Refining an antibody against a phage protein

Our starting design is an antibody Fv, modelled with loops from both chains resting against a phage protein. All structures and effects described here come from computation, with no experiment behind them.

The target: MSQDLLQVIKKAAMDAVETSNPMMIAFGTIESLNPLVVYIEQKASFDEFFLIQTETFKRYTDKKIGDKLVLIRMQGGQQYLILDRM

The starting antibody, numbered sequentially along each chain: VH: DVQLQESGPSLVKPSQTLSLTCSVTGDSITNRFWSWIRKFPGNRLEYMGYVDTDGGTLYNPSLKSRISITRDTSKNQYYLDLNSVTTEDTATYYCANVNLNYWGQGTLVTVSA VL: DIVLTQSPATLSVTPGNSVSLSCRASQSVKKYLHWYQQKSHESPRLLIKYANQLESGIPSRFRGRGRGTRFRLSINSVETEDFGMYFCQQRGTFPFTFGGGTKLEIK

The predicted pose of the binder on its target:
Amino acid sequence: MSQDLLQVIKKAAMDAVETSNPMMIAFGTIESLNPLVVYIEQKASFDEFFLIQTETFKRYTDKKIGDKLVLIRMQGGQQYLILDRM
Amino acid sequence: DVQLQESGPSLVKPSQTLSLTCSVTGDSITNRFWSWIRKFPGNRLEYMGYVDTDGGTLYNPSLKSRISITRDTSKNQYYLDLNSVTTEDTATYYCANVNLNYWGQGTLVTVSA
Amino acid sequence: DIVLTQSPATLSVTPGNSVSLSCRASQSVKKYLHWYQQKSHESPRLLIKYANQLESGIPSRFRGRGRGTRFRLSINSVETEDFGMYFCQQRGTFPFTFGGGTKLEIK
């Protein structure tokens, strides 16, 4: 995975946080892999209907339950972008 | 411990707007997605739509422009407005989180002249 | 919309016996199929998520299986508190849709 893409996403996330609550950085844990389910901020589980995955993340072959993720809650609030594993 | 409770009128006349309130305790409504679901006579359930953490919405196309889901974060409440009701909108209405593991008790709304 | 067909519509059983309920989808929903129980005058209660994952606090006598278009809910050794309605719901495609339900009643 290129760090250039991750840095661009991180910059976009910082800009969104400076405005009143349209985007926020979030943290989650992989709860299931088939289907993919992520438990976010110790509050709720979200499946692929609510998640945006990068092609880099999809291609990881060593994902496991318990992996920690950094996410962005997208503007409009309906979806979370998975930035990467931590 | 998240708890939800519906409130509003039990009787609405045809062509009026059905308006319901869901009061949430145990969490801020800005932290989750919140839904309305209804159950018709005869045990048919319909997912009506949800409001997300930013106040954005997604509505069942079957309800078209008749439905509005809004919220008041200062009261920790979210709302259902259903316009132009007919007797076919008679149902038990439930509020719930989007994962549907927390539900209100439900409120029966009858639409009749 | 994805149509979910539940069968049988009514299932009579003596407590202690085991049962299996069916839910069939009009097109694949992968594993995005949930099961709910609703007793008289109560709200629905989530039992099984993602076809086979038991919700926290639900007794282990409940078991889900299936993927794609065919799903089953099994209840081992039915207890008296298990009687009521059972609904499947798909969450793979919006609008999320429910099956017509199976009524589990005492024989």
């Amino acid at each position: 995975m290129s760090q250039d893409l991750l840095q661009v996403i991180k910059k976009a996330a910082m800009d969104a946080v400076e405005t009143s609550n349209p985007m926020m950085i979030a943290f989650g844990t992989i709860e299931s892999l088939n289907p993919l389910v992520v438990y976010i901020e110790q509050k709720a589980s979200f499946d692929e209907f609510f998640l945006i995955q990068t092609e880099t993340f999809k291609r990881y072959t060593d994902k496991k339950i318990g992996d920690k993720l950094v996410l962005i809650r997208m503007q409009g609030g309906q979806q979370y972008l998975i930035l990467d594993r931590m | 411990d998240v708890q939800l409770q519906e409130s509003g009128p039990s009787l609405v006349k045809p062509s009026q707007t059905l308006s319901l309130t869901c009061s949430v305790t145990g969490d801020s409504i800005t932290n989750r997605f919140w839904s309305w679901i209804r159950k018709f006579p005869g045990n048919r359930l319909e997912y009506m739509g949800y409001v997300d953490t930013d106040g954005g919405t997604l509505y069942n196309p079957s309800l078209k422009s008749r439905i509005s889901i809004t919220r008041d974060t200062s009261k920790n409440q979210y709302y259902l407005d259903l316009n132009s009701v007919t007797t076919e909108d008679t149902a038990t209405y439930y509020c719930a989180n989007v994962n549907l593991n927390y539900w209100g008790q439900g409120t029966l709304v009858t639409v009749s002249a | 919309d994805i149509v979910l067909t539940q069968s049988p519509a009514t299932l009579s059983v003596t407590p202690g016996n085991s049962v299996s309920l069916s839910c069939r989808a009009s097109q694949s929903v992968k594993k995005y199929l949930h099961w709910y129980q609703q007793k008289s005058h109560e709200s629905p209660r989530l039992l099984i998520k993602y076809a086979n994952q038991l919700e926290s606090g639900i007794p282990s006598r409940f078991r889900g299986r299936g993927r794609g278009t065919r799903f089953r809910l099994s209840i081992n050794s039915v207890e008296t508190e298990d009687f009521g309605m059972y609904f499947c719901q798909q969450r793979g495609t919006f609008p999320f849709t429910f099956g017509g339900g199976t009524k589990l009643e005492i024989k």

Heavy-chain Phe33 and Tyr50 lie against target Phe50, while light-chain Phe94 and Phe96 meet its helical neighbour, target Phe49. Heavy-chain Thr53 and Asp54 engage target Arg73, and heavy-chain Asn99 hydrogen-bonds to the backbone of target Ser45. Light-chain Tyr32 and Tyr50 cover target Pro35 and Asp47. Each step makes replacements in the best design so far, the incumbent, and is judged against it.

Step 1. Heavy-chain N99T in CDR-H3, together with light-chain F96L in CDR-L3, is predicted to be harmful. Asn99 bonds to the target Ser45 backbone and Phe96 rests on target Phe49, but the variant cannot be placed reliably, so its contacts are unknown. Either replacement could be responsible, and neither is kept.

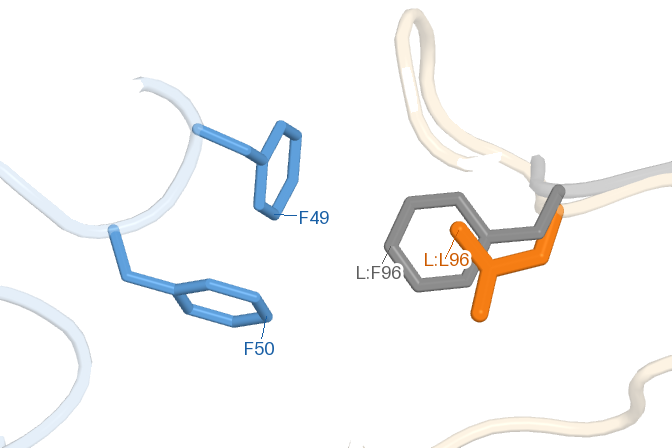
Light-chain F96L overlaid on the earlier pose, with the old side chain gray, the new one orange, and target Phe49 and Phe50 blue. Only one of the repeated predictions is pictured each time, with dashes for its possible hydrogen bonds; the text goes by what most predictions agree on, which may be fewer bonds.

Step 2. With light-chain F96V alone, predicted affinity is lower. Again the model finds no trustworthy arrangement. A small, branched valine probably cannot cover target Phe49 as an aromatic ring does, so Phe96 stays.

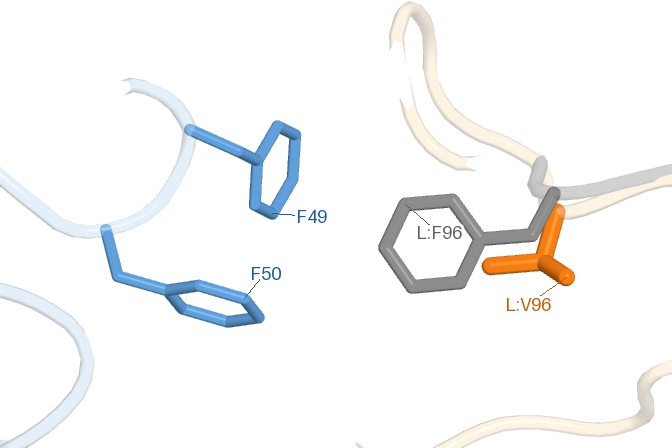
Light-chain F96V overlaid on the earlier pose, beside target Phe49 and Phe50.

Step 3. Heavy-chain N31Q, in CDR-H1, is predicted to be harmless. Both amides lie against target Lys43, and the extra methylene finds no new partner. The incumbent stands.

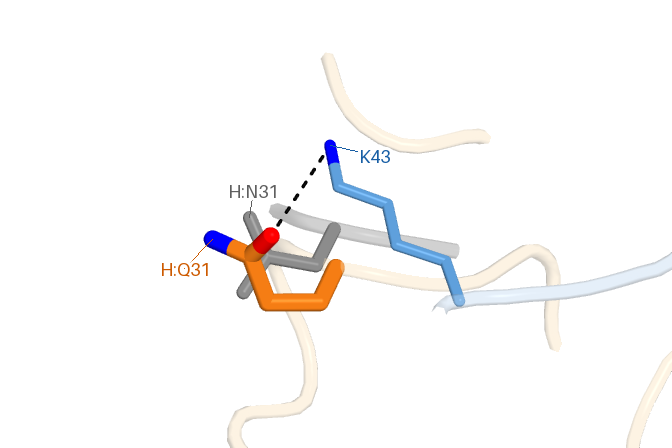
Heavy-chain N31Q next to target Lys43.

Step 4. Heavy-chain T53D, in CDR-H2, gives a better predicted binder. Threonine's hydrogen bond to target Arg73 becomes a salt bridge, and the aspartate also hydrogen-bonds to target Tyr80. Heavy-chain Asp52 now pairs with Arg73 too, although heavy-chain Asn31 leaves target Lys43. Negative charge beside the arginine is the likely benefit, and this becomes the incumbent.

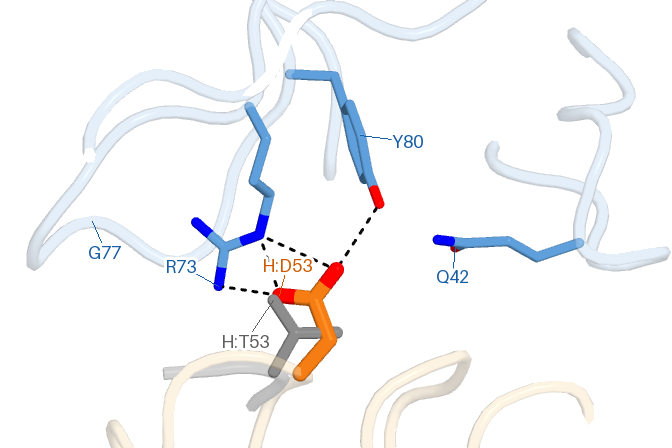
Heavy-chain T53D among target Gln42, Arg73, Gly77 and Tyr80.

Step 5. Heavy-chain N99Q with light-chain Y32N, in CDR-L1, is predicted to be helpful. Gln99 preserves the bond to the target Ser45 backbone. Light-chain position 32 gives up tyrosine's contact with target Pro35, Asp47 and Glu48, including a hydrogen bond to Glu48, and hydrogen-bonds to Asp47 instead. These contacts do not readily explain the gain or say which replacement supplies it. Both go forward.

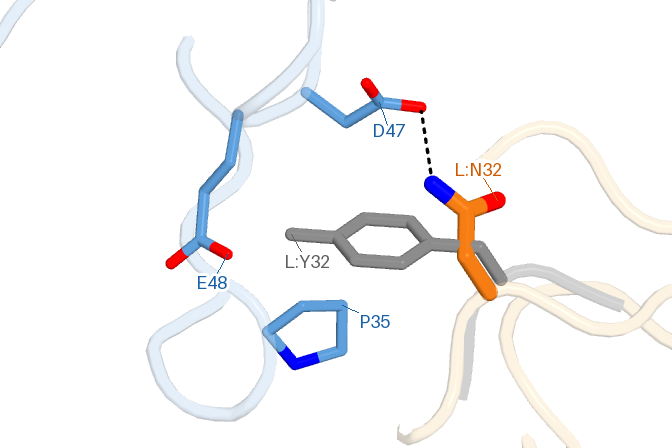
Light-chain Y32N near target Pro35, Asp47 and Glu48.

Step 6. The variant with heavy-chain V98I, in CDR-H3, is expected to be a weaker binder. Valine and isoleucine both touch target Phe50, so the contacts offer no explanation; perhaps the space is too tight for another carbon. We keep valine.

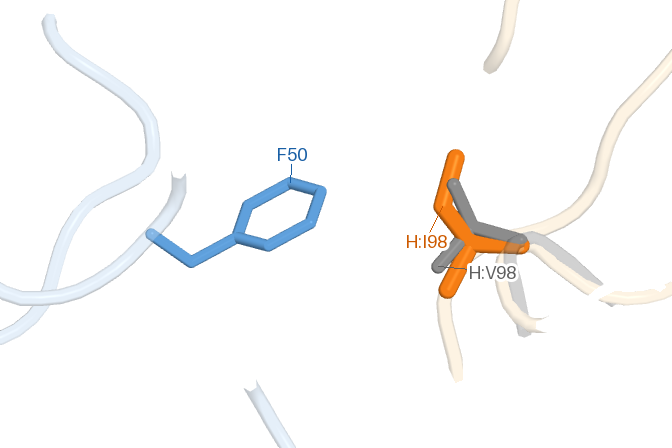
Heavy-chain V98I against target Phe50.

Step 7. Predicted affinity is higher with heavy-chain R32T, in CDR-H1, and light-chain N32L. Arg32 by now only grazes target Lys43 and Ala44, and threonine is similarly marginal near Ala44 and Phe46. The leucine trades a hydrogen bond for packing against target Pro35 and Asp47, and heavy-chain Asn31 returns to target Lys43. Covering the nonpolar proline may help, though we cannot divide the credit. The pair enters the incumbent.

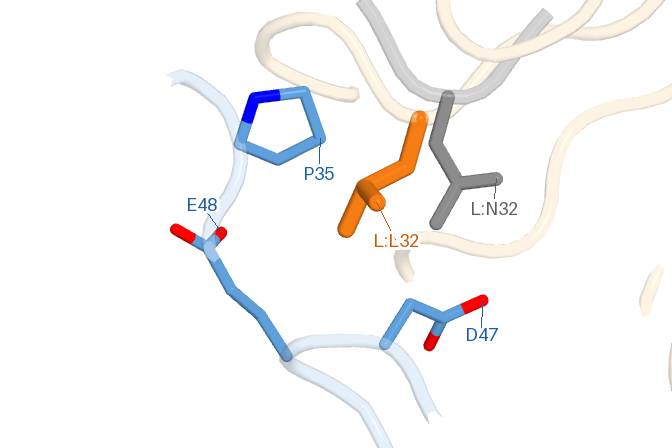
Light-chain N32L beside target Pro35, Asp47 and Glu48.

Step 8. Light-chain F94K and F96Y, both in CDR-L3, make a poorer predicted binder. Both positions still reach target Phe49, but salt bridges disappear between heavy-chain Asp53 and target Lys43, and between light-chain Arg91 and target Asp47. A charged lysine may be an awkward substitute for a ring on this hydrophobic patch, although it is not tested alone. Both phenylalanines remain.

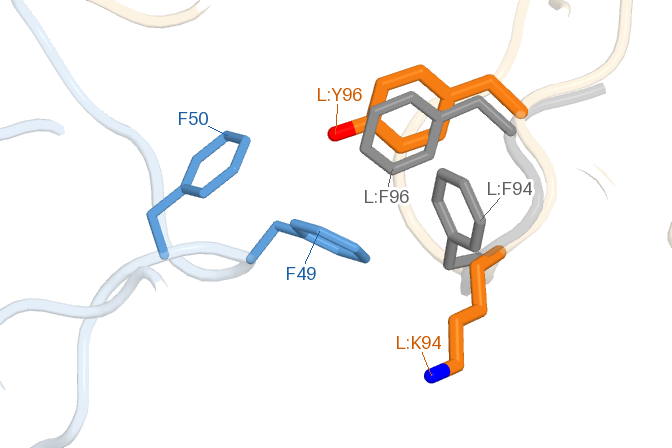
Light-chain F94K and F96Y with target Phe49 and Phe50.

Step 9. Heavy-chain D54E, in CDR-H2, leaves predicted affinity about the same. Aspartate forms a salt bridge with target Arg73 and a hydrogen bond with target Asn21, whereas glutamate merely rests against them. Possibly the neighbouring aspartates already satisfy the arginine. The incumbent is unchanged.

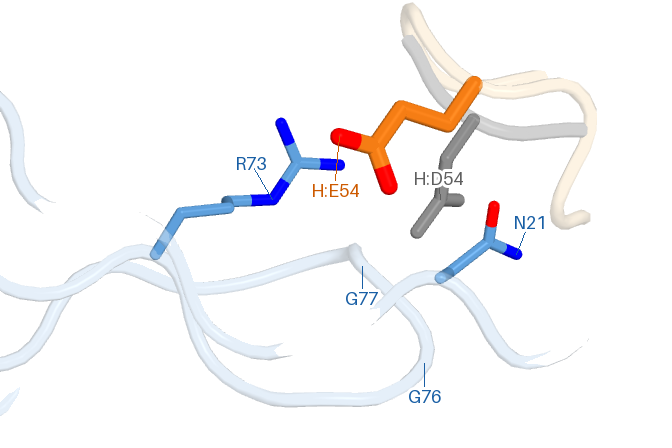
Heavy-chain D54E near target Asn21, Arg73, Gly76 and Gly77.

Step 10. Combining heavy-chain G56Y, in CDR-H2, with heavy-chain Q99N is predicted to be harmful. Glycine scarcely reaches target Gln78, while tyrosine lies against target Gly76. Asn99 keeps the target Ser45 backbone bond. The ring may crowd the loop, or the shorter amide may fit less well. Neither is adopted.

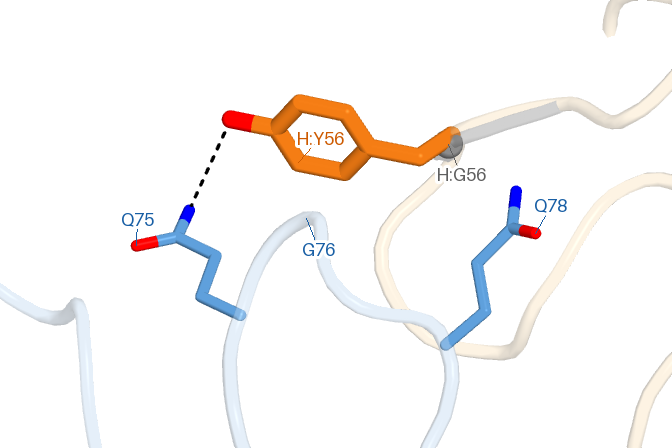
Heavy-chain G56Y alongside target Gln75, Gly76 and Gln78.

Step 11. Light-chain R91I, in CDR-L3, is predicted to be harmless. The salt bridge to target Asp47 goes, and isoleucine only brushes Asp47 and Phe49. Light-chain Leu32 also loses Asp47, but heavy-chain Tyr50 and Leu58 gain contact with target Phe49, which may compensate. Arginine stays.

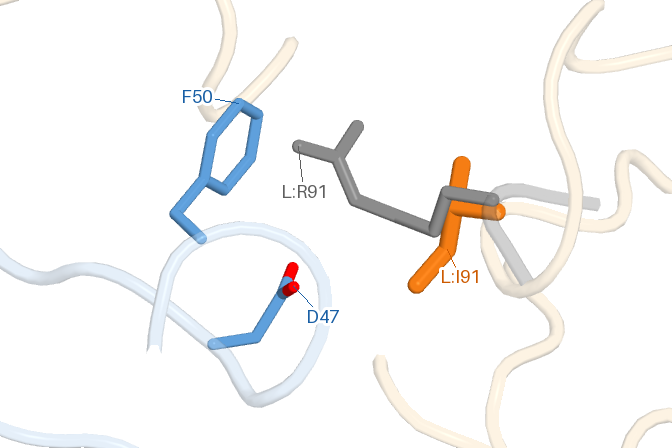
Light-chain R91I with target Asp47 and Phe50.

Step 12. Heavy-chain N31I with light-chain F96Y is expected to bind about as well as the incumbent. Isoleucine lies against target Lys43 as asparagine does, and tyrosine preserves the aromatic contact with target Phe49. This apparent tolerance of Tyr96 points to Lys94 as the likelier problem in step 8. Neither replacement is carried forward.

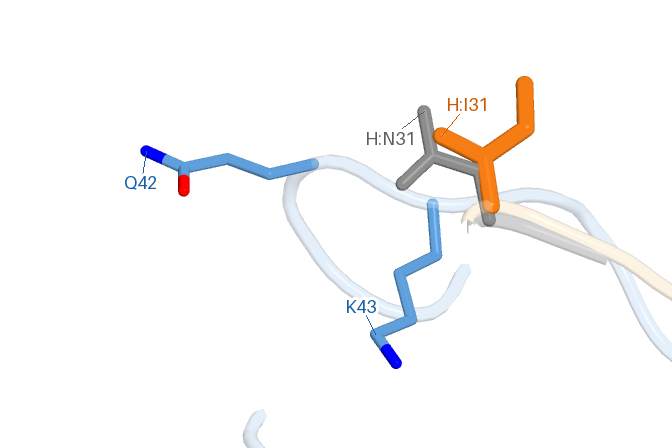
Heavy-chain N31I beside target Gln42 and Lys43.

Step 13. With heavy-chain T32I and V98G, predicted affinity is much lower. Ile32 settles against target Ala44, but glycine loses valine's hold on target Phe50. Heavy-chain Tyr50 also leaves that ring, and heavy-chain Asn31 and Phe33 lose target Lys43 and Gln78, respectively. New contacts from the CDR-H2 aspartates to Gln78 and Lys43 do not make up the difference. A cavity beside target Phe50 is a plausible cause, though the replacements are not separated. Both are discarded.

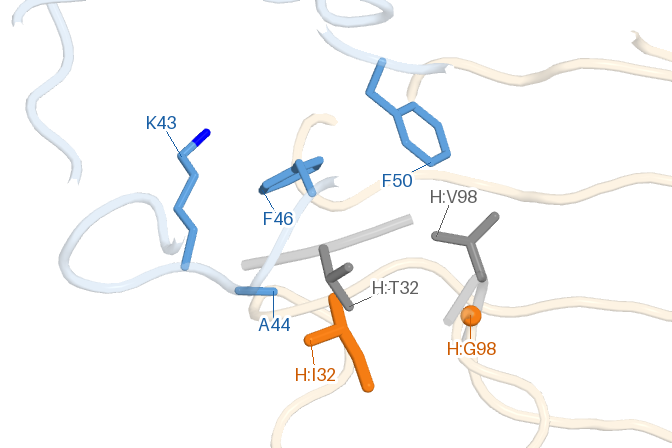
Heavy-chain T32I and V98G with target Lys43, Ala44, Phe46 and Phe50.

Step 14. Heavy-chain Y50F, in CDR-H2, is expected to give a stronger binder. The ring still meets target Phe50 and Gln78, but its hydrogen bond to Gln78 goes with the hydroxyl, and heavy-chain Asp52 bonds to Gln78 instead. Also lost are the heavy-chain Thr57 backbone bond to Gln78 and the heavy-chain Asp53 salt bridge to target Lys43. A purely nonpolar ring may suit this spot better, with a neighbour serving the glutamine. This is the new incumbent.

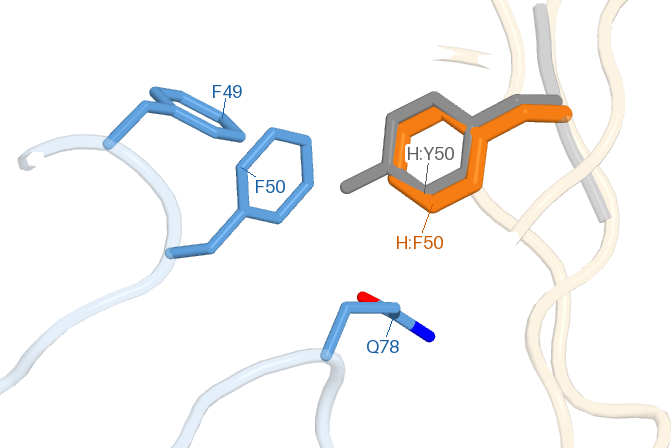
Heavy-chain Y50F facing target Phe49, Phe50 and Gln78.

Step 15. Heavy-chain N31S with heavy-chain L58K, in CDR-H2, is predicted to be harmless. Serine still touches target Lys43, and lysine, like leucine, only skims target Phe49 and Gln78. Heavy-chain Asp53 regains its salt bridge to Lys43 without evident benefit. Both positions seem peripheral, and the incumbent holds.

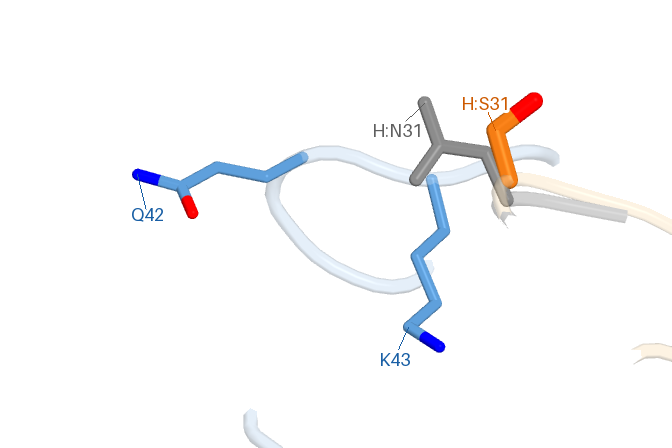
Heavy-chain N31S near target Gln42 and Lys43.

Step 16. Predicted affinity is essentially unchanged by heavy-chain D52N, in CDR-H2. The amide loses the salt bridge to target Arg73, but keeps the hydrogen bond to target Gln78 and adds one to the backbone of target Gly77. The heavy-chain Thr57 backbone bonds to Gln78 again. Hydrogen bonding apparently can stand in for charge here. Aspartate is retained.

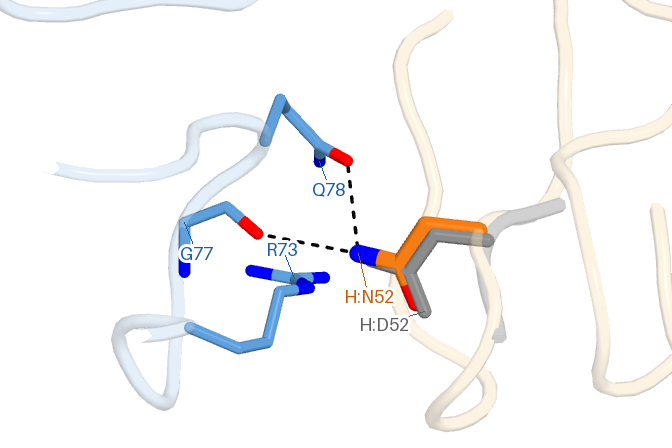
Heavy-chain D52N among target Arg73, Gly77 and Gln78.

Step 17. Heavy-chain D52Y and G56F give a much poorer predicted binder. Tyr52 lies against target Phe50, Gly77 and Gln78 but lacks aspartate's polar bonds to Arg73 and Gln78. Phe56 reaches target Gly76 and Gly77, and heavy-chain Asp54 gains a bond to the Gly76 backbone. Meanwhile heavy-chain Phe33 and Phe50 both lose target Gln78. Since step 16 tolerates losing the charge, we may suspect the added bulk at one or both positions. The pair is dropped.

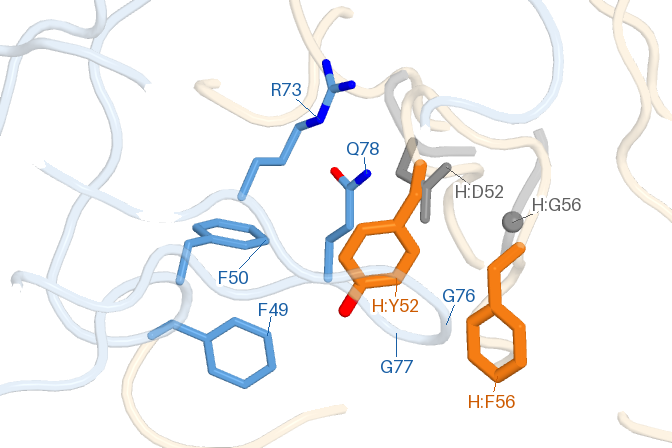
Heavy-chain D52Y and G56F with target Phe49, Phe50, Arg73, Gly76, Gly77 and Gln78.

Step 18. Heavy-chain F50E is predicted to be very harmful. Where the ring sits snugly against target Phe50 and Gln78, glutamate hardly reaches either. Heavy-chain Phe33 gains target Arg73, and heavy-chain Asp53 bonds to target Lys43 and Tyr80, but these do not offset the loss. The likely cost is exchanging aromatic packing for a charge in hydrophobic surroundings. Phenylalanine stays.

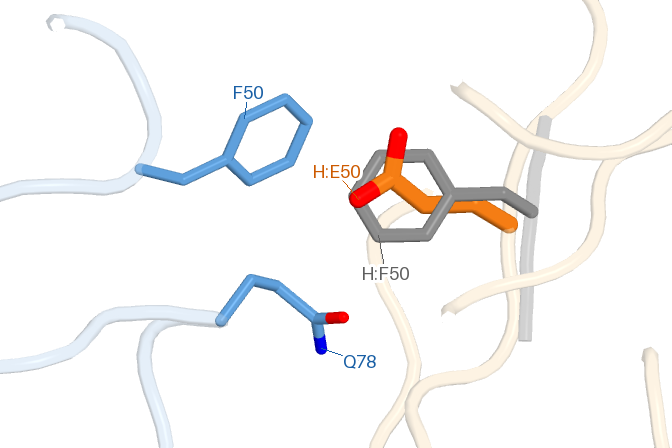
Heavy-chain F50E opposite target Phe50 and Gln78.

The best design overall comes from step 14, and carries heavy-chain R32T, Y50F, T53D and N99Q with light-chain Y32L. Its interface is modelled with confidence, and its predicted affinity is far higher than the starting design's.

Its sequence: VH: DVQLQESGPSLVKPSQTLSLTCSVTGDSITNTFWSWIRKFPGNRLEYMGFVDDDGGTLYNPSLKSRISITRDTSKNQYYLDLNSVTTEDTATYYCANVQLNYWGQGTLVTVSA VL: DIVLTQSPATLSVTPGNSVSLSCRASQSVKKLLHWYQQKSHESPRLLIKYANQLESGIPSRFRGRGRGTRFRLSINSVETEDFGMYFCQQRGTFPFTFGGGTKLEIK

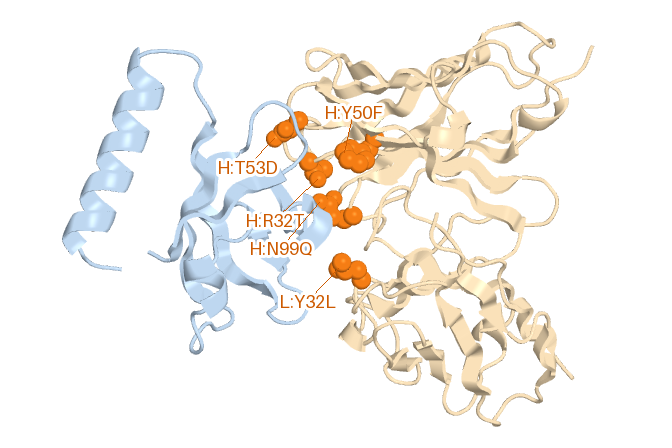
The whole final complex, with the target pale blue, the antibody pale orange, and side chains that differ from the start as orange spheres.

So what does this target want? The predictions favor close hydrophobic cover for target Phe49 and Phe50: aromatic rings at light-chain 94 and 96 and heavy-chain 33, phenylalanine at heavy-chain 50, and valine at heavy-chain 98. Around that centre, they favor aspartate at heavy-chain 53 facing target Arg73, and a small hydrogen-bonding residue at heavy-chain 52 for target Gln78.

Heavy-chain Gln99 at the target Ser45 backbone and light-chain Leu32 over target Pro35 belong to the favored design, although each arrives with a second replacement. Light-chain Tyr50 holds target Asp47 but is never varied. Heavy-chain 31, 54 and 58 and light-chain 91 appear tolerant of the replacements tried.

The predictions argue against charge at heavy-chain 50, a small aliphatic residue at light-chain 96, and extra bulk at heavy-chain 98. On the weaker evidence of paired replacements, they also discourage lysine at light-chain 94, glycine at heavy-chain 98, and large rings at heavy-chain 52 and 56.